The target is the proteolytic domain of Lon protease from Fervidobacterium nodosum.

Target sequence: KPMIGVTTGLAWTPNGGTTLYIESTLIPGNGGLIITGQLGDVMKESVRIALSLARKIVGDEYAEKFTKNDIHVHVPEGAVPKDGPSAGVTITTALVSVVKNIPVRNDIAMTGEITLRGRVLPVGGIKEKVMAAYRKGIYHVILPKKNEVDIEKVPEVVRTKMKFTFVETIEEVLEVALNE

Starting nanobody, numbered sequentially along the chain: EVQLVESGGGVVQPGGSLRLSCAASGFRVGIALMYWYRQAAGIERELIASINIQGITDYVDSVKGRFTISRDNSENTMYLQMNSLRAEDTGLYYCAKHQLSYIDPGGVYHPPSLVWGQGTLVTVSS

All structures here are computer models, and the effects on binding are predicted from their interfaces, not measured.

## Variant 1: position 101

Problem. The binder's Ser101 forms a backbone hydrogen bond with target Phe166. With proline in place of Ser101, is the nanobody a weaker or stronger partner?

Solution. Stronger, the prediction suggests. Proline keeps that bond, and binder Arg28 gains a hydrogen bond to the backbone of target Leu178. Proline may steady the CDR3 loop in this sequence, though the local contacts do not explain the gain. This variant becomes the reference, the best design so far, on which further substitutions are made.

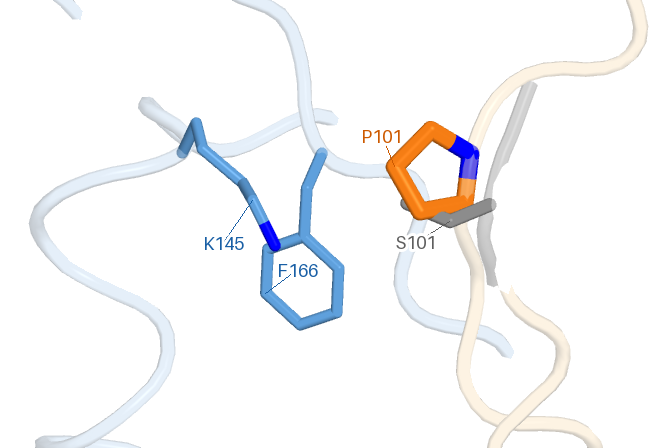
Proline (orange) in place of Ser101 (gray), with target Lys145 and Phe166 in blue. Dashes in these pictures mark polar contacts in a single prediction; the text counts only contacts that most of the models share.

## Variant 2: position 28

Problem. In CDR1, binder Arg28 lies against target Ile102 and hydrogen-bonds to the backbone of target Leu178. Sort glutamate in place of Arg28 into one of three bins: stronger binder, weaker binder, or no change.

Solution. A much weaker binder, as predicted. Glutamate leaves those contacts and sits against target Glu180, where like charges probably repel. Arg28 stays.

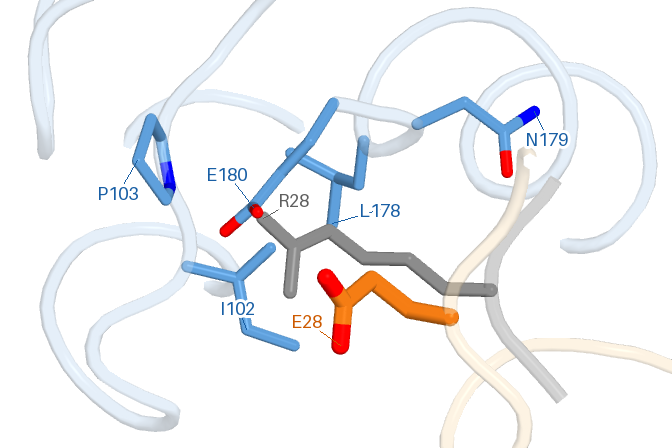
Glutamate in place of Arg28, with target Ile102, Leu178 and Glu180.

## Variant 3: position 104

Problem. Asp104, in the binder's CDR3, only grazes target Met162. Good or bad for binding: tyrosine in place of Asp104?

Solution. Very bad, by the prediction. The tyrosine rests against target Lys163, a contact that does not explain the loss. Aspartate may support the loop's shape or suit the nearby target lysines, and it is retained.

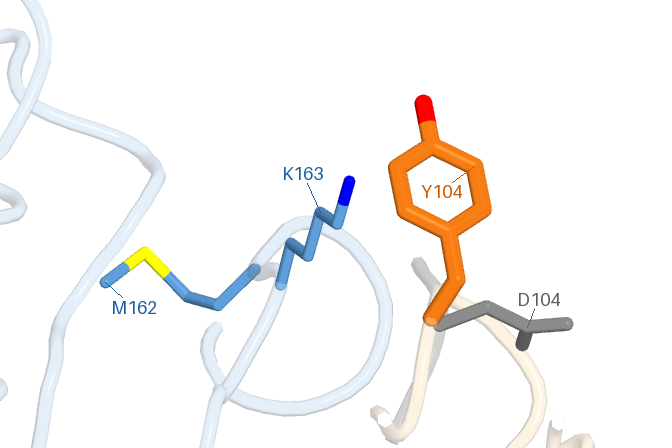
Tyrosine in place of Asp104, with target Met162 and Lys163.

## Variant 4: position 31

Problem. Binder Ile31, in CDR1, touches target Leu178. If we introduce phenylalanine in place of Ile31, does binding go down?

Solution. No, predicted binding holds about steady. The ring reaches target Lys100, Ile102 and Leu174 as well as Leu178. Binder Gln54 gains a hydrogen bond to target Glu171, while binder Pro105 loses contact with target Lys161. Gains and losses may cancel, and the reference is unchanged.

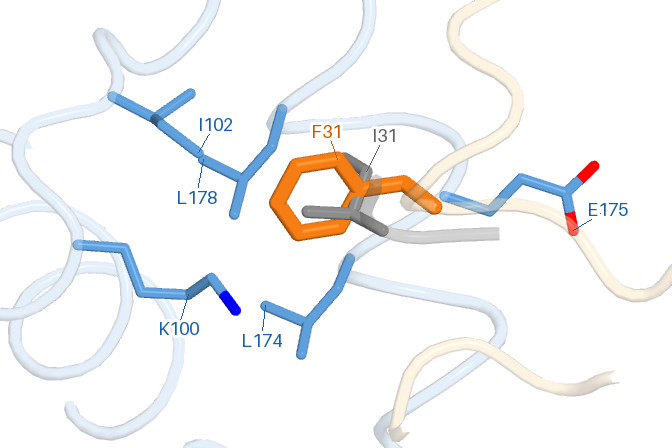
Phenylalanine in place of Ile31, with target Lys100, Ile102, Leu174 and Leu178.

## Variant 5: position 102

Problem. Binder Tyr102, in CDR3, lies across Lys163 and Thr165 on a target strand. With aspartate in place of Tyr102, does the nanobody hold on as well as before?

Solution. No, it is predicted to hold on far less well. Aspartate still touches target Thr165, and both it and binder Asp104 form salt bridges with target Lys163. Binder Pro105 also meets that lysine, and binder Gly106 gains a backbone hydrogen bond with target Thr160. These additions apparently cannot repay the loss of the ring, so Tyr102 stays.

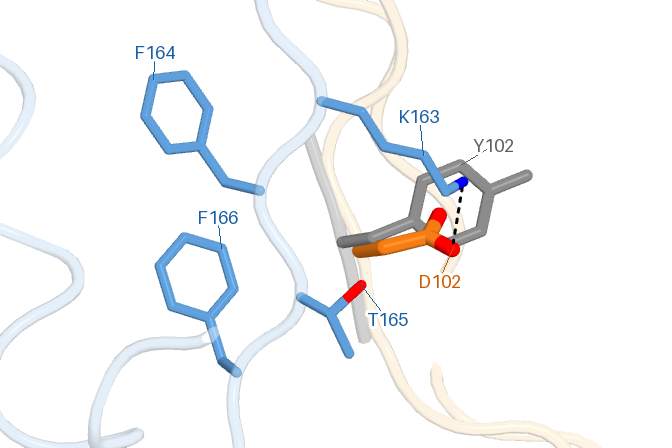
Aspartate in place of Tyr102, with the target strand from Lys163 to Phe166.

## Variant 6: position 32

Problem. Binder Ala32, in CDR1, sits against Glu175 on a target helix. Up, down, or flat: binding with phenylalanine in place of Ala32?

Solution. Down, in the model. The ring touches target Asn179 as well as Glu175. A bulky hydrophobic group probably suits this polar spot poorly, screening it from water without offering hydrogen bonds. Alanine is kept.

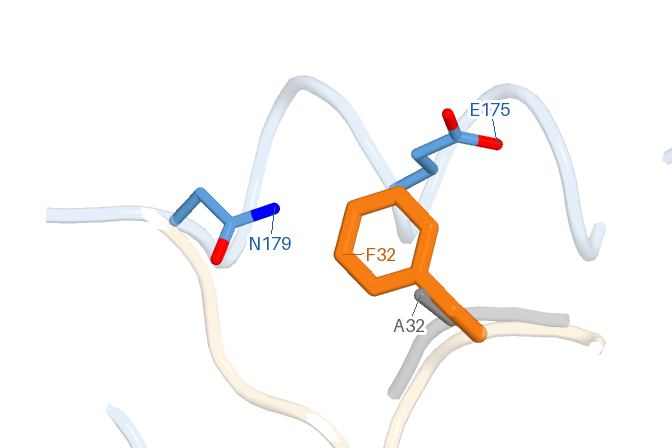
Phenylalanine in place of Ala32, with target Glu175 and Asn179.

## Variant 7: position 109

Problem. Binder Tyr109, in CDR3, hydrogen-bonds to target Lys145. Does glutamine in place of Tyr109 make a weaker or stronger partner?

Solution. Weaker, it appears from the model. Glutamine loses that bond and only brushes target Glu148. Binder Pro105 now meets target Lys163, and binder Gly106 bonds to the backbone of target Thr160. The lost polar contact or a shifted loop may be responsible. Tyrosine remains.

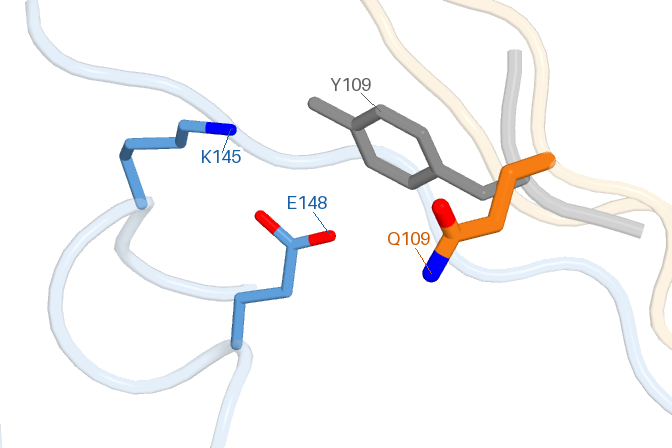
Glutamine in place of Tyr109, with target Lys145 and Glu148.

## Variant 8: position 98

Problem. Binder His98, in CDR3, scarcely reaches target Glu172 and Glu175. Which bin fits tyrosine in place of His98: stronger binder, weaker binder, or no change?

Solution. Weaker binder, as computed. Tyrosine makes the same marginal contacts, so the cause is unclear; a larger neutral ring may add bulk without complementing the acidic surface. The substitution is dropped.

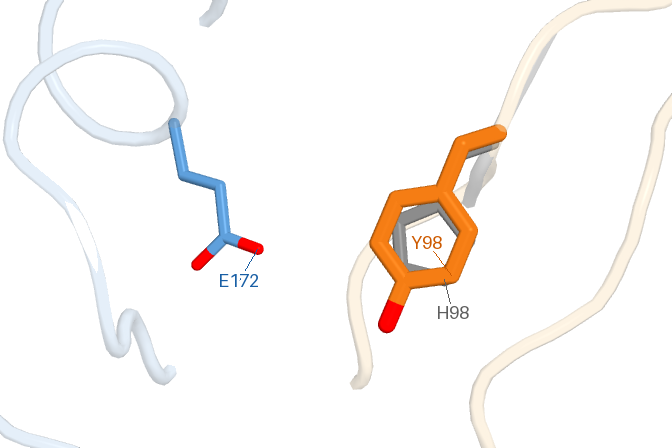
Tyrosine in place of His98, with target Glu172.

## Variant 9: position 98

Problem. The reference still has His98 at the fringe of target Glu172 and Glu175. Good or bad for binding: arginine in place of His98?

Solution. Good, according to the prediction. Arginine forms salt bridges with both glutamates, and binder Gln54 gains a hydrogen bond to target Glu171. Its reach and positive charge probably supply what histidine and tyrosine lack. This variant, carrying Pro101 and Arg98, becomes the reference.

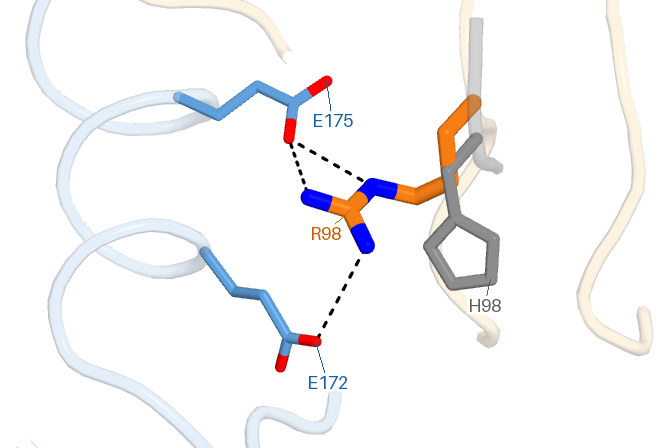
Arginine in place of His98, with target Glu172 and Glu175.

## Variant 10: position 31

Problem. In the new reference, Ile31 still touches target Leu178. If we now put phenylalanine in place of Ile31, does binding go down?

Solution. No, it is expected to stay about level. The ring contacts target Val96, Lys100, Ile102, Leu174 and Leu178, and a backbone hydrogen bond to target Asn179 passes from binder Arg28 to Phe27. However, binder Ala32 parts from target Glu175, and binder Ile53 from target Ile57. Fitting the ring seems to cost packing elsewhere, and Ile31 stays.

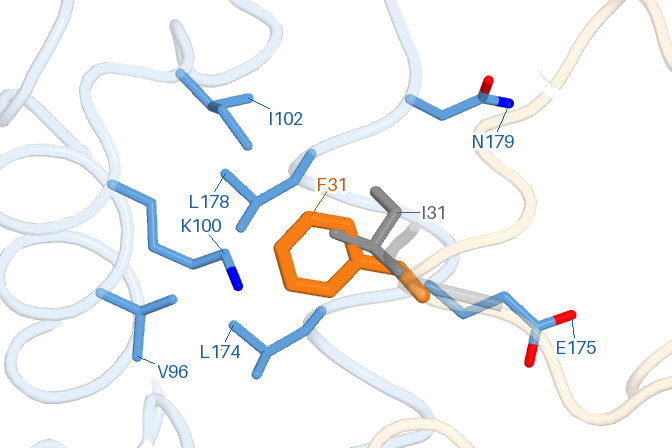
Phenylalanine in place of Ile31, with target Val96, Lys100, Ile102, Leu174 and Leu178.

## Variant 11: position 102

Problem. Binder Tyr102 rests on target Lys163 and Thr165. Does the variant with tryptophan in place of Tyr102 grip the target as well as before?

Solution. No, its modelled grip is weaker. Tryptophan keeps the contact with target Lys163 but loses Thr165, suggesting that the ring's size and shape matter. The reference keeps tyrosine.

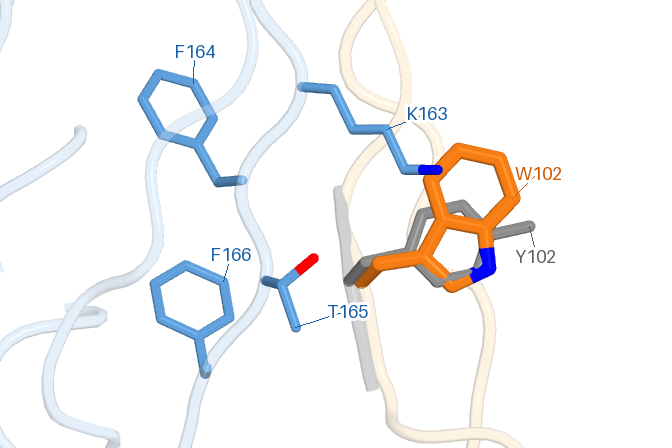
Tryptophan in place of Tyr102, with the target strand from Lys163 to Phe166.

## Variant 12: position 101

Problem. Binder Pro101 shares a backbone hydrogen bond with target Phe166. Up, down, or flat: binding with serine back in place of Pro101?

Solution. Roughly flat, as predicted. Serine loses the bond and only skims target Lys145, Thr165 and Phe166, while the backbone of binder Ile31 gains a hydrogen bond to target Asn179. Proline's earlier advantage may depend on context, fading once Arg98 is present in the binder. Pro101 is still carried forward.

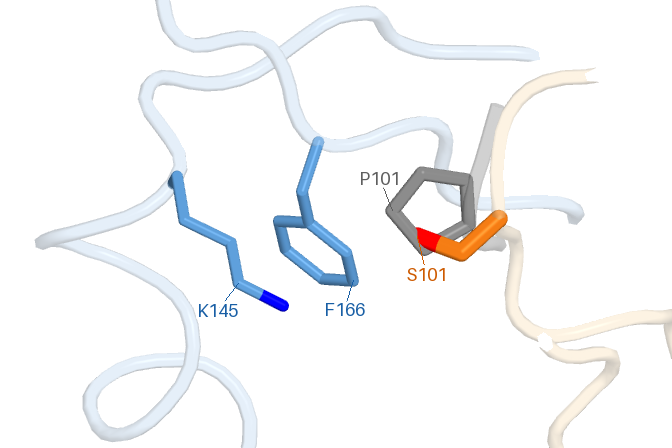
Serine in place of Pro101, with target Lys145 and Phe166.

## Variant 13: position 28

Problem. Binder Arg28 now touches target Ile102, bonds through its backbone to target Asn179, and forms a salt bridge with target Glu180. Is the variant with aspartate in place of Arg28 a weaker or stronger partner?

Solution. Weaker, the model suggests. Aspartate loses the salt bridge and hardly reaches target Ile102, Leu178 and Asn179. Binder Gln54 also switches its hydrogen bond from target Glu171 to the backbone of target Lys56. Together with the glutamate result, this implies a preference for a long, positive side chain, and arginine stays.

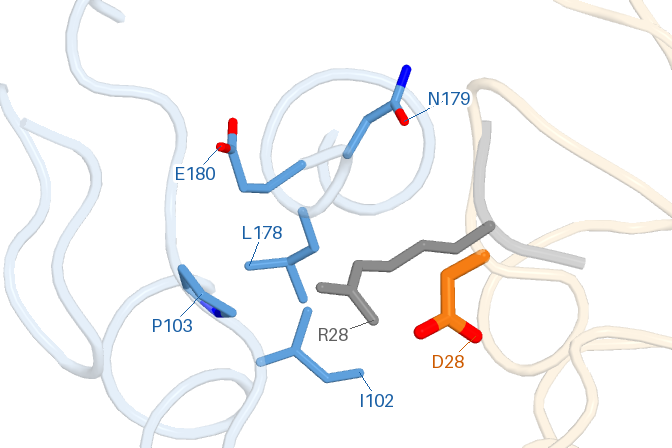
Aspartate in place of Arg28, with target Ile102, Leu178, Asn179 and Glu180.

## Variant 14: position 109

Problem. In this reference, Tyr109 makes only glancing contact with target Lys145 and Glu148. Sort arginine in place of Tyr109: stronger binder, weaker binder, or no change.

Solution. Essentially no predicted change. Arginine lies against target Glu148 and forms a salt bridge with it. That pairing may compensate for removing tyrosine in a way glutamine cannot. The reference stands.

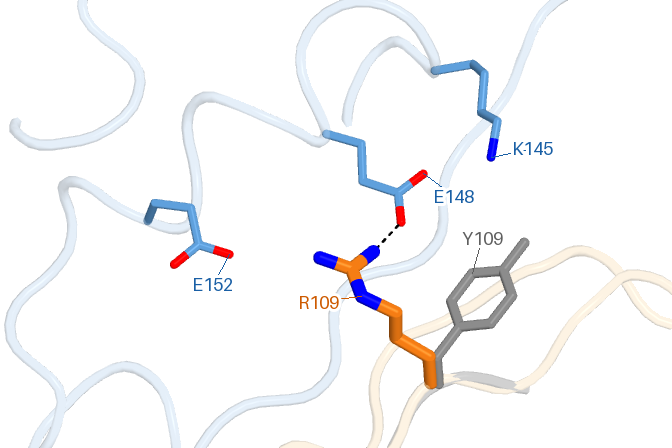
Arginine in place of Tyr109, with target Lys145, Glu148 and Glu152.

## Variant 15: position 101

Problem. Binder Pro101 retains its backbone bond with target Phe166. Good or bad for binding: aspartate in place of Pro101?

Solution. Neither, as computed. Aspartate trades that bond for a salt bridge with target Lys145, but sits near the like charge of target Glu148. Binder Ile31 gains contact with target Lys100, Ile102 and Leu174, while binder Ala32 leaves target Glu175 and binder Ile53 leaves target Ile57 and Leu174. These effects plausibly balance, and proline remains.

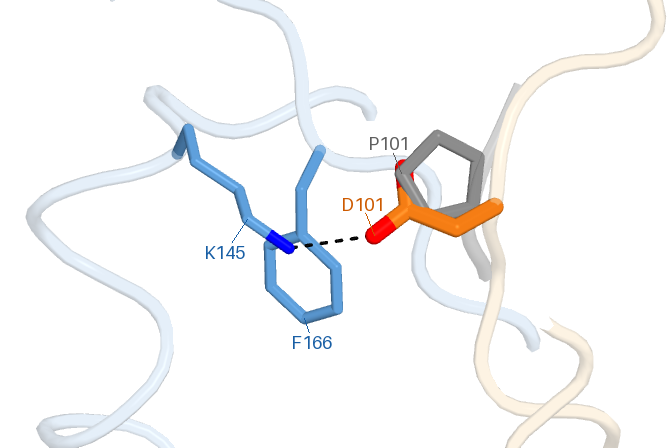
Aspartate in place of Pro101, with target Lys145 and Phe166.

## Variant 16: position 102

Problem. Binder Tyr102 covers target Lys163 and Thr165. If we introduce phenylalanine in place of Tyr102, does binding drop?

Solution. No, it holds about steady in the prediction. Phenylalanine preserves both contacts, so the ring probably matters more than the hydroxyl. The reference is unchanged.

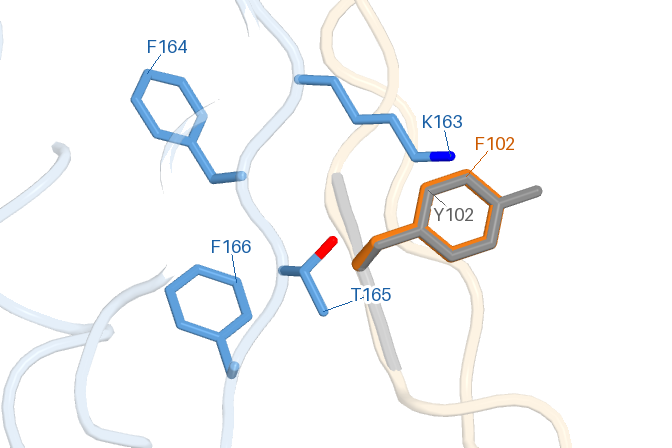
Phenylalanine in place of Tyr102, with the target strand from Lys163 to Phe166.

## Variant 17: position 102

Problem. Binder Tyr102 touches target Lys163 and Thr165, as it does before variant 5. With Arg98 now in the binder, does the variant with aspartate in place of Tyr102 hold on as well as the reference?

Solution. No, it is predicted to hold on less well. The contacts seen in variant 5 return, including the salt bridges with target Lys163, while binder Gln54 loses its hydrogen bond to target Glu171. Charge pairing again seems a poor exchange for aromatic packing, perhaps because charged groups must shed water to pair. Tyrosine is kept.

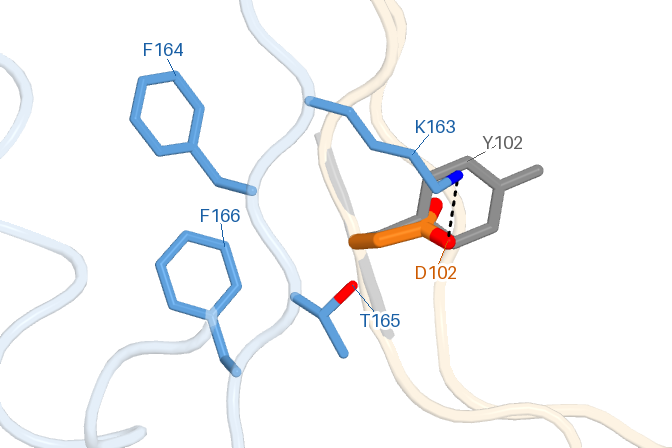
Aspartate in place of Tyr102, with target Lys163, Phe164, Thr165 and Phe166.

## What the target favors

The best design is variant 9, with arginine in place of His98 and proline in place of Ser101. Its predicted binding is far better than that of the starting nanobody, with moderate confidence in the modelled interface.

Final sequence: EVQLVESGGGVVQPGGSLRLSCAASGFRVGIALMYWYRQAAGIERELIASINIQGITDYVDSVKGRFTISRDNSENTMYLQMNSLRAEDTGLYYCAKRQLPYIDPGGVYHPPSLVWGQGTLVTVSS

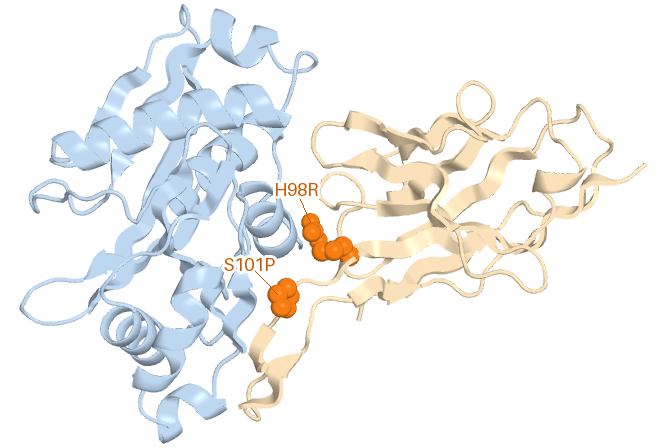
The final complex, with the target in pale blue, the binder in pale orange, and the binder's Arg98 and Pro101 side chains as orange spheres.

The predictions favor long, positive side chains facing the target's acidic final helix and tail. Binder Lys97 pairs with target Glu175, binder Arg98 with target Glu172 and Glu175, and binder Arg28 with target Glu180. Alongside them, binder Ile31 and Ile53 provide hydrophobic contact with target Leu178, Leu174 and Ile57, and a small residue suits binder position 32.

CDR3 also runs along a target strand, with backbone hydrogen bonds from binder Pro101 and Ile103 to target Phe166 and Phe164. Here the predictions favor tyrosine or phenylalanine at binder position 102, whereas position 101 tolerates serine or aspartate once Arg98 is present. Binder Leu100, Ile103 and Pro105 add packing, though like Ile53 and Lys97 they are untested by substitution.

On the binder, the predictions argue against acidic residues at 28, phenylalanine at 32, tyrosine at 98 or 104, aspartate or tryptophan at 102, and glutamine at 109. Extra contacts alone, as with phenylalanine at 31 or arginine at 109, do not ensure better predicted binding.